The target is a TIGR02301 family protein from Parvularcula.

Target sequence: MLALAALLLALQADPPPSTAPDAKAVFEERQEDLITLAGALGGLHRLNQLCPGYGRVSIFRDRMKEIIDGEKPPRDTREQMIANFNTGYRRMTRLHFTCSAQAEADFRSEALAAYSVSEKLSAPLLVR

Starting minibinder: MINLDKLSPEEIAIFISFLIFTGRLLPIKKEEFEVLKKIFKKHGKDTSKIERYEKLQEEEEKKQ

Predicted starting complex, target first:
């Protein structure tokens, strides 16, 4: 049982080779945070489209692309980011048909979620 | 803390990418540095880190 469980943990993902447990954990947490960020950006993209006067229509979609280009995540992470962006977009499409007070409240909530995870992603800068 | 309620969607997007790009030493668009300084000044935050990054990025571009 313990030997089988250890083998299953070693196969749970096929990530880049790990040189140390801390390094692998940091890397995988960063990938999850990028995927979370992408979901929030998808919601913001839809809400930005829905509410006139918020500015350029593609602001958050363009940022999503720029983040992928800069981070150069592994293919699996990039695909999950794209999928989660679309999930966040579709969720806001289902929840909101007009630019209501609730749509504006959800914009603030998604913006705060994006900010929170972005601060987490900027940790190397903050440590320095 | 930056108060997102006082920022436009474009300012929010620029600020979010700033957090990510500076952690990876990635280039920031020249016009966005002025937006970032405005955001920080509006919140009473010191802009010296932004100015230092802008200067370093400008120097790196001159080498190329």
């Amino acid at each position: 049982m313990l030997a089988l469980a250890a083998l299953l943990l070693a196969l749970q993902a096929d990530p880049p080779p790990s040189t140390a447990p801390d390094a692998k954990a940091v890397f995988e947490e960063r990938q999850e945070d990028l995927i979370t960020l992408a979901g929030a950006l998808g919601g913001l993209h839809r809400l930005n489209q829905l509410c006139p006067g918020y500015g350029r229509v593609s602001i958050f979609r363009d940022r999503m692309k720029e983040i992928i280009d800069g981070e150069k995540p592994p293919r699996d992470t990039r695909e999950q980011m794209i999928a989660n962006f679309n999930t966040g977009y579709r969720r806001m499409t289902r929840l909101h048909f007009t630019c209501s007070a609730q749509a504006e409240a959800d914009f603030r909530s998604e913006a705060l979620a994006a900010y929170s995870v972005s601060e987490k992603l900027s940790a190397p800068l903050l440590v320095r | 803390m930056i108060n997102l309620d006082k920022l436009s969607p474009e300012e929010i997007a620029i600020f979010i990418s700033f957090l990510i790009f500076t952690g990876r030493l990635l280039p920031i668009k020249k016009e966005e540095f002025e937006v970032l300084k405005k955001i920080f000044k509006k919140h009473g935050k010191d802009t010296s880190k932004i100015e230092r990054y802008e200067k370093l990025q400008e120097e790196e571009e001159k080498k190329q």

Every structure and every change in binding described here comes from computation, not from measurement.

## Mutant 1: I12V + F21Y

The binder swaps I12V + F21Y are predicted to destabilize the complex severely. In the starting sequence, our first working design, I12 rests against the target's F107 and A111, and F21 against its E66 and I67. Valine shortens a hydrophobic side chain, while tyrosine adds a hydroxyl that needs room and a partner. Either could hurt, but the mutant has no reliable modelled pose to inspect.

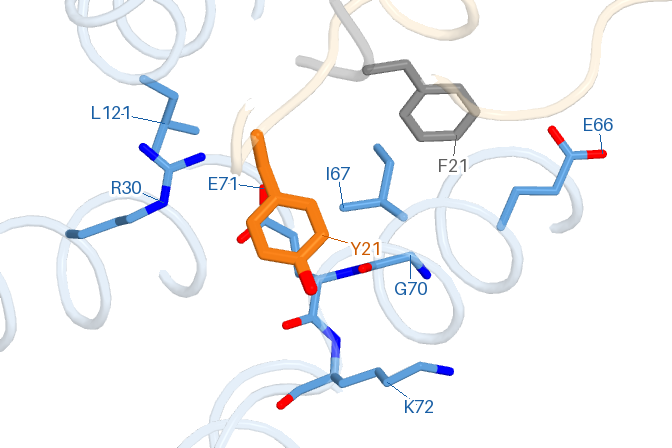
F21Y overlaid on the working design's pose, with the old side chain gray, the new one orange and target residues, including E66 and I67, blue. Dashes in these pictures mark polar contacts in a single prediction; a bond that most other predictions lack is treated as absent in the text.

## Mutant 2: S17Y + R24K + E32Q

With S17Y + R24K + E32Q, the binder ranks far lower. Originally, target R63 forms a hydrogen bond with binder S17 and a salt bridge with E32, while binder R24 pairs with target E71. The new contacts are uncertain, but a bulky tyrosine and a neutral glutamine may serve R63 poorly, and lysine keeps arginine's charge without its geometry.

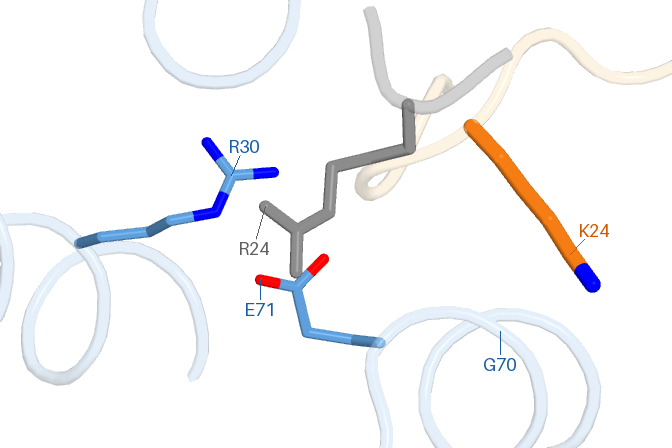
R24K beside target R30, G70 and E71.

## Mutant 3: F15Y + F21Y

F15Y + F21Y ranks lower than the working design. Each swap adds a hydroxyl to an interface ring: F15 lies against target Y115, and F21 against target E66 and I67. Burying a hydroxyl can be costly, though without a dependable pose neither swap can be singled out.

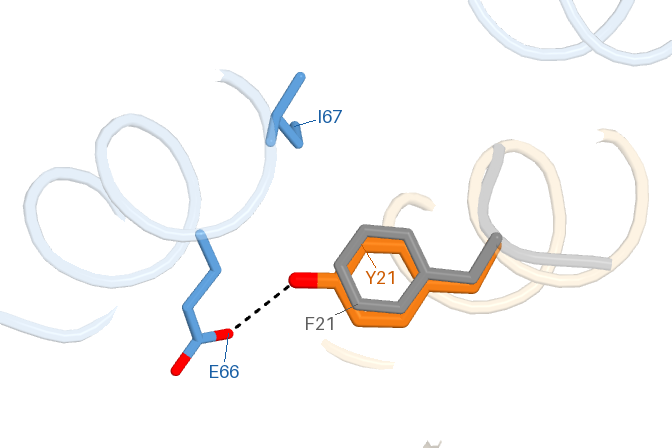
F21Y with target E66 and I67.

## Mutant 4: F15Y + L26I

Combining F15Y + L26I is predicted to destabilize the complex greatly. Besides altering the ring next to target Y115, it reshapes a binder loop residue that sits on target G70. Isoleucine branches closer to the backbone than leucine and might fit differently there, but the model is too uncertain to explain the drop.

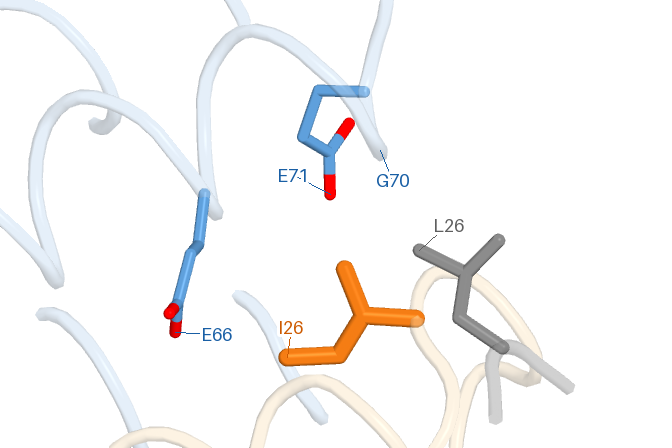
L26I overlaid on the working design's pose near target E66, G70 and E71.

## Mutant 5: R24S

On its own, R24S ranks far lower. R24, in the binder's first helix, lies close to the like charge of target R30, but it also presses against target E71 and forms a salt bridge with it. The mutant cannot be placed with confidence, which suggests that this version of the binder depends on a hold that short, neutral serine fails to supply.

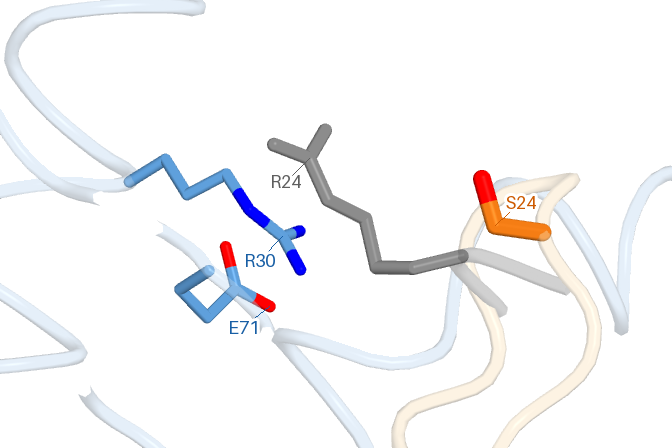
R24S superimposed on the working design's pose, with target R30 and E71.

## Mutant 6: L4M + E10N + F15Y

The triple swap L4M + E10N + F15Y is predicted to destabilize the complex. Binder L4 normally nestles among target A111, L112 and Y115, and binder E10 touches target I59 while pairing with R56. Methionine is more flexible than leucine, and asparagine gives up the charge. Those changes or the added hydroxyl at 15 could matter, but no trustworthy pose emerges.

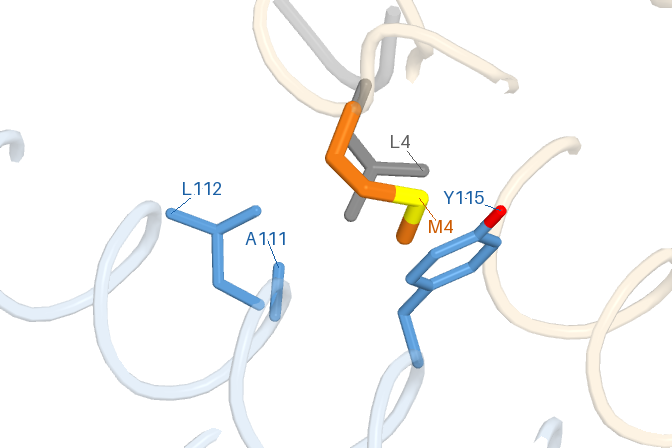
L4M among target A111, L112 and Y115.

## Mutant 7: R24I + E32I

R24I + E32I ranks far below the working design. Isoleucine cannot replace R24's salt bridge to target E71 or E32's to target R63. Where the new side chains settle is unresolved, but offering hydrocarbon to charged partners is a plausible cause.

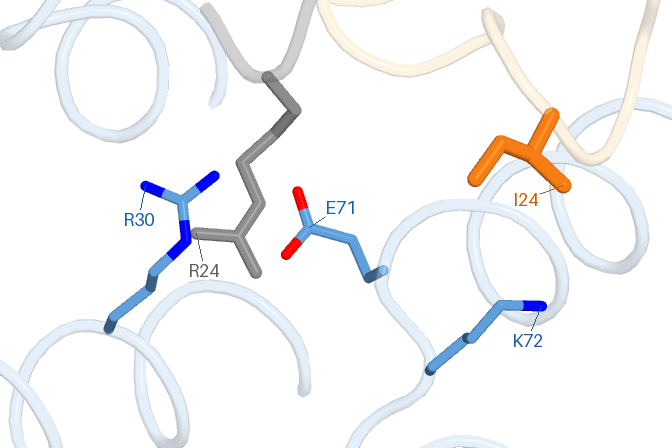
R24I overlaid on the working design's pose beside target R30, E71 and K72.

## Mutant 8: S8T

S8T leaves the ranking essentially unchanged. S8, in the loop before the binder's first helix, has no consistent contact with the target, whereas threonine, larger by a methyl group, reaches target Y54. That contact seems to add little, and the swap is not kept.

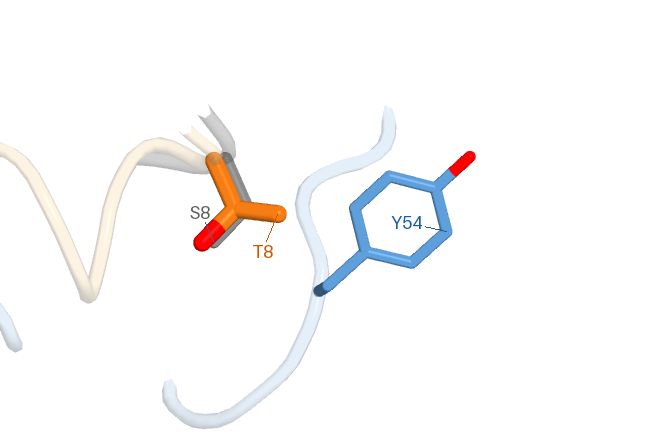
S8T next to target Y54.

## Mutant 9: I12R + I20L + R24S

Together, I12R + I20L + R24S are predicted to destabilize the complex sharply. Arginine brings a charge to where I12 meets the target's nonpolar F107 and A111. Leucine reshapes a side chain surrounded by target L37, I67, E71, S118 and L121. The mutant's placement is unreliable, and since R24S already causes a large drop alone, the cost of the other swaps is unknown.

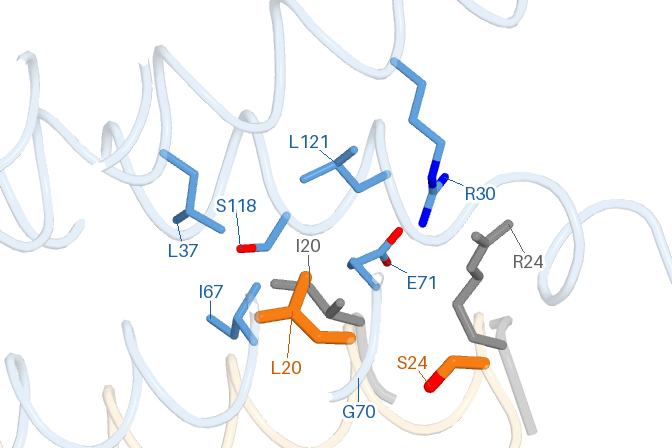
I20L and R24S laid onto the working design's pose, with target residues including R30, L37, I67, E71 and L121.

## Mutant 10: P9L + L19Y

The P9L + L19Y mutant ranks lower. In the working design, P9 starts the first helix against target F60 and F107, and L19 lies farther along, against target Y115 and S118. Both replacements are larger, so crowding is possible, although there is no clear pose to confirm it.

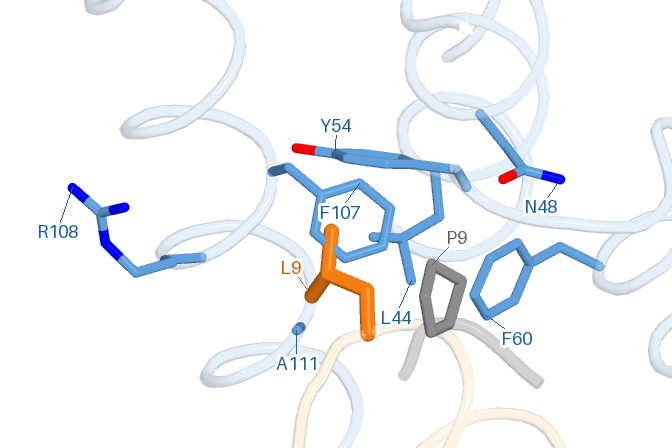
P9L superimposed on the working design's pose near target Y54, F60 and F107.

## Mutant 11: L19N

L19N ranks about level with the working design. Asparagine loses leucine's contact with target Y115 but stays against target S118 and hydrogen-bonds to it, while binder I16 gains contact with target A114. The gains may offset the loss, suggesting that position 19 does not need a large hydrophobic group. The starting sequence remains the working design.

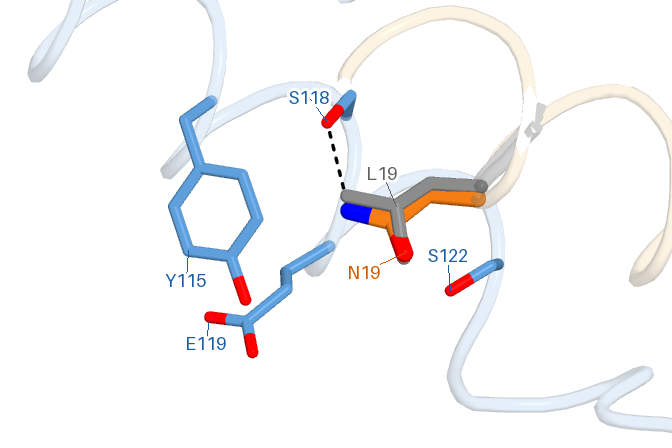
L19N with target Y115, S118, E119 and S122.

## Mutant 12: L4F + R24F + K29F

Introducing L4F + R24F + K29F is predicted to destabilize the complex heavily. The rings remove the salt bridges from binder R24 to target E71 and from binder K29 to target E66, and add bulk where L4 meets the target. Any relief from repulsion by target R30 and R63 apparently fails to compensate, though the new arrangement is uncertain.

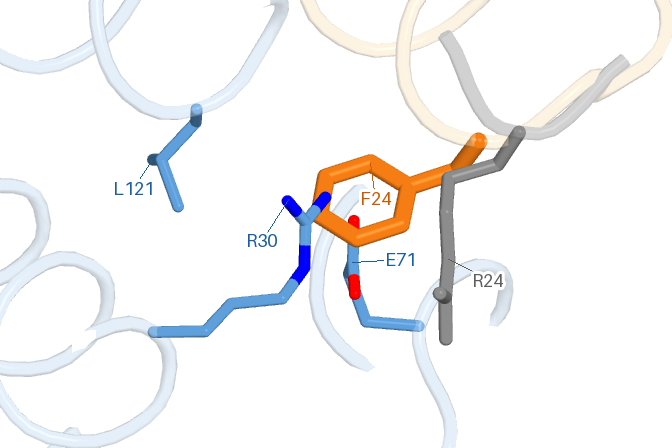
R24F overlaid on the working design's pose, with target R30, E71 and L121.

## Mutant 13: S8T + L19P

S8T + L19P is predicted to stabilize the complex and becomes the working design. T8 again reaches target Y54, and P19 keeps the contacts with target Y115 and S118 while adding E119. Binder I12 and I16 now meet target F60, and P9 meets target G53, although L4 loses target Y115 and F21 loses target I67.

Because S8T alone makes little difference, the gain points to proline, at least alongside T8. Proline often disrupts helices, but here its rigid ring may adjust how the helix sits.

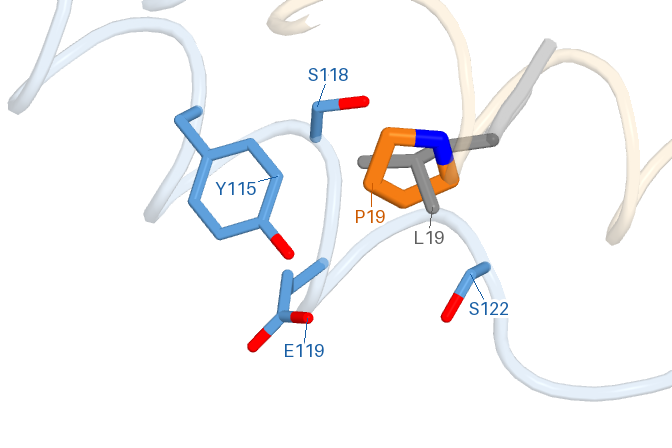
L19P facing target Y115, S118, E119 and S122.

## Mutant 14: R24H

Adding R24H ranks higher, and the swap is carried forward. Histidine stays against target E71, exchanging the salt bridge for a hydrogen bond, and also bonds to the backbone of target L121. Being mostly neutral, it probably eases the repulsion from target R30 too. These benefits appear to outweigh P9's lost contact with target G53 and I20's with target I67.

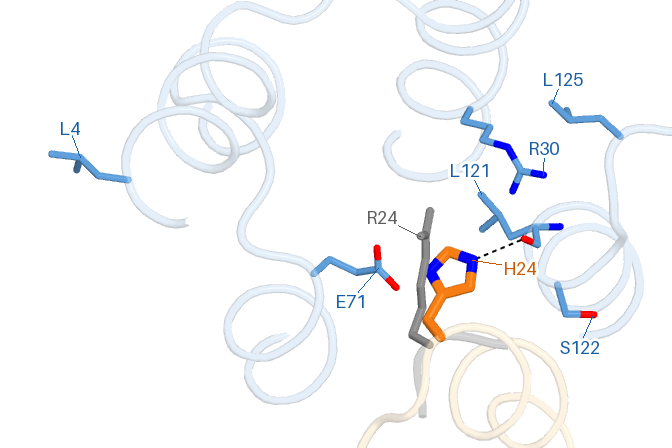
R24H among target R30, E71, L121 and S122.

## Mutant 15: P9D + I20L + E32Y

P9D + I20L + E32Y ranks far lower. Where P9 only grazes the target, aspartate sets a charge against its hydrophobic F107. L20 touches target I67 but gives up I20's contacts with S118 and L121, including a backbone hydrogen bond to S118. Y32 merely brushes target R63, the former salt-bridge partner, and binder K29 loses its pairing with target E66. Any of these changes could contribute.

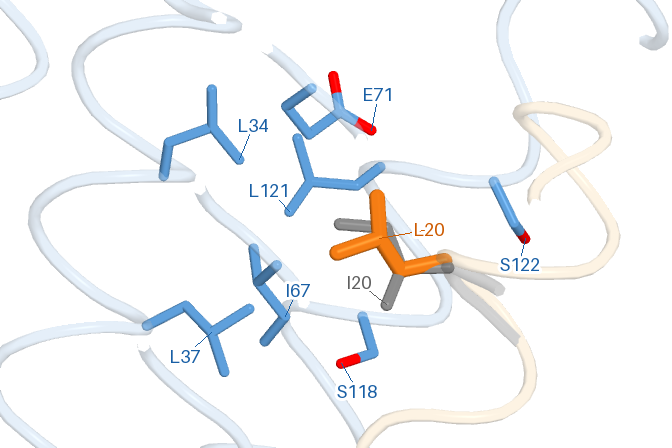
I20L surrounded by target L37, I67, S118 and L121.

## Mutant 16: F15Y + H24S + L26I

The combination F15Y + H24S + L26I is predicted to stabilize the complex, and all three swaps join the working design. Y15 and I26 keep the contacts with target Y115 and G70, respectively. S24 loses histidine's bond to target L121 but hydrogen-bonds to target R30 as well as E71. Binder I20 gains target L37 and I67, and F21 gains target E66, while K29's salt bridge to E66 disappears.

On the starting sequence, both F15Y + L26I and serine at 24 rank far lower. Perhaps the helix carrying P19 sits differently enough to suit them, though no single swap can take the credit.

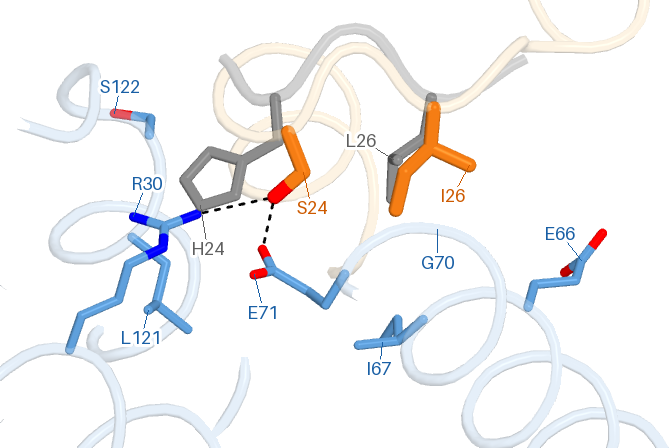
H24S and L26I near target R30, E66, G70 and E71.

## Mutant 17: E10S + K29Y

With E10S + K29Y, the design ranks much lower. E10's contact with target I59 gives way to a backbone hydrogen bond between S10 and target Y54, while Y29, like the lysine before it, only skims the target. The whole binder shifts. Its M1 and L4 gain contacts, but D5 loses its salt bridge to target R108, and the backbones of I16 and I20 lose their hydrogen bonds to target S118. Those losses may explain more than the local changes do.

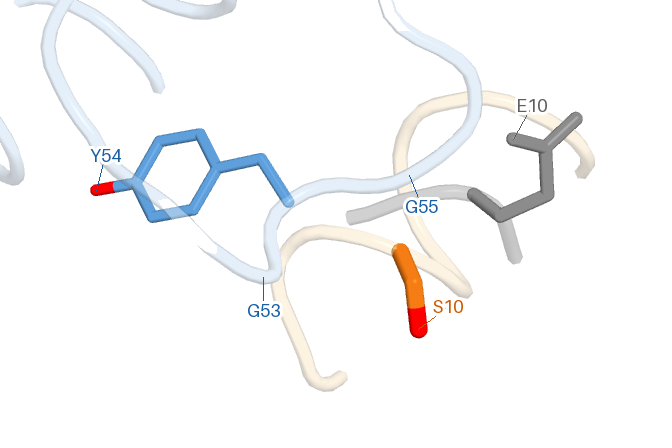
E10S beside target G53, Y54 and G55, with the previous binder laid onto the new pose.

## Mutant 18: I16L + E32Y

I16L + E32Y is predicted to destabilize the complex substantially, so it is not kept. Leucine retains I16's contacts with target A111 and Y115 but loses F60, A114 and the backbone hydrogen bond to S118. Y32 hydrogen-bonds to target R56 in place of the salt bridge to R63, and binder M1 picks up target Y115. Poorer packing, the missing charge pair or both could be responsible.

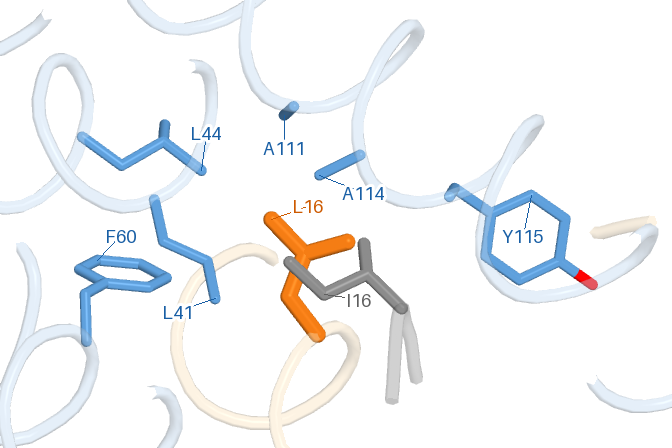
I16L among target F60, A111, A114 and Y115.

## What this target wants

The best design is mutant 16, which carries S8T + F15Y + L19P + R24S + L26I relative to the start. It ranks far higher than the starting binder, and its interface is predicted with confidence.

Final sequence: MINLDKLTPEEIAIYISFPIFTGSLIPIKKEEFEVLKKIFKKHGKDTSKIERYEKLQEEEEKKQ

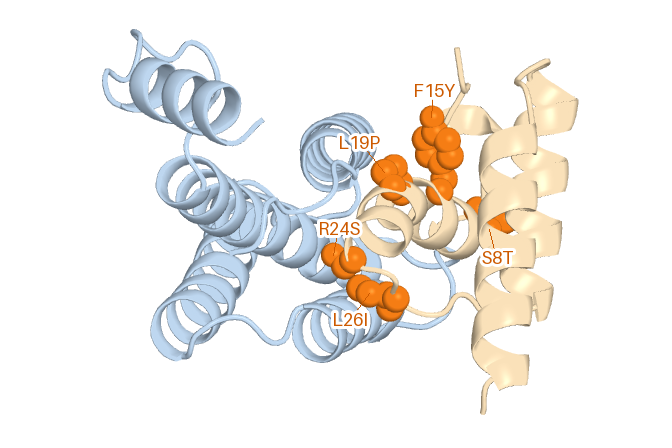
The final complex, with the target pale blue, the binder pale orange and the side chains that differ from the start as orange spheres.

The predictions favor a hydrophobic face on the binder's first helix. I12 and A13 cover target F107 and F60, I16 fits among target F60, A111, A114 and Y115, and I20 meets target L37, I67 and L121. The backbone at 16 and 20 also hydrogen-bonds to target S118. Around this core, they favor proline at 19, with rings retained at 15 and 21 against target Y115 and E66.

At binder position 24, the preference is for a neutral hydrogen-bonding residue beside target R30 and E71: histidine or serine once T8 and P19 are present, with serine accompanied by Y15 and I26. Acidic D5 and E32 remain paired with target R108 and R63.

The predictions argue against charges at 9 or 12, leucine at 16 or 20, tyrosine at 21, hydrophobic residues at 24, and removing the acid at 10 or 32. Each of those warnings comes from combined swaps, so it is tentative and may change with the surrounding sequence.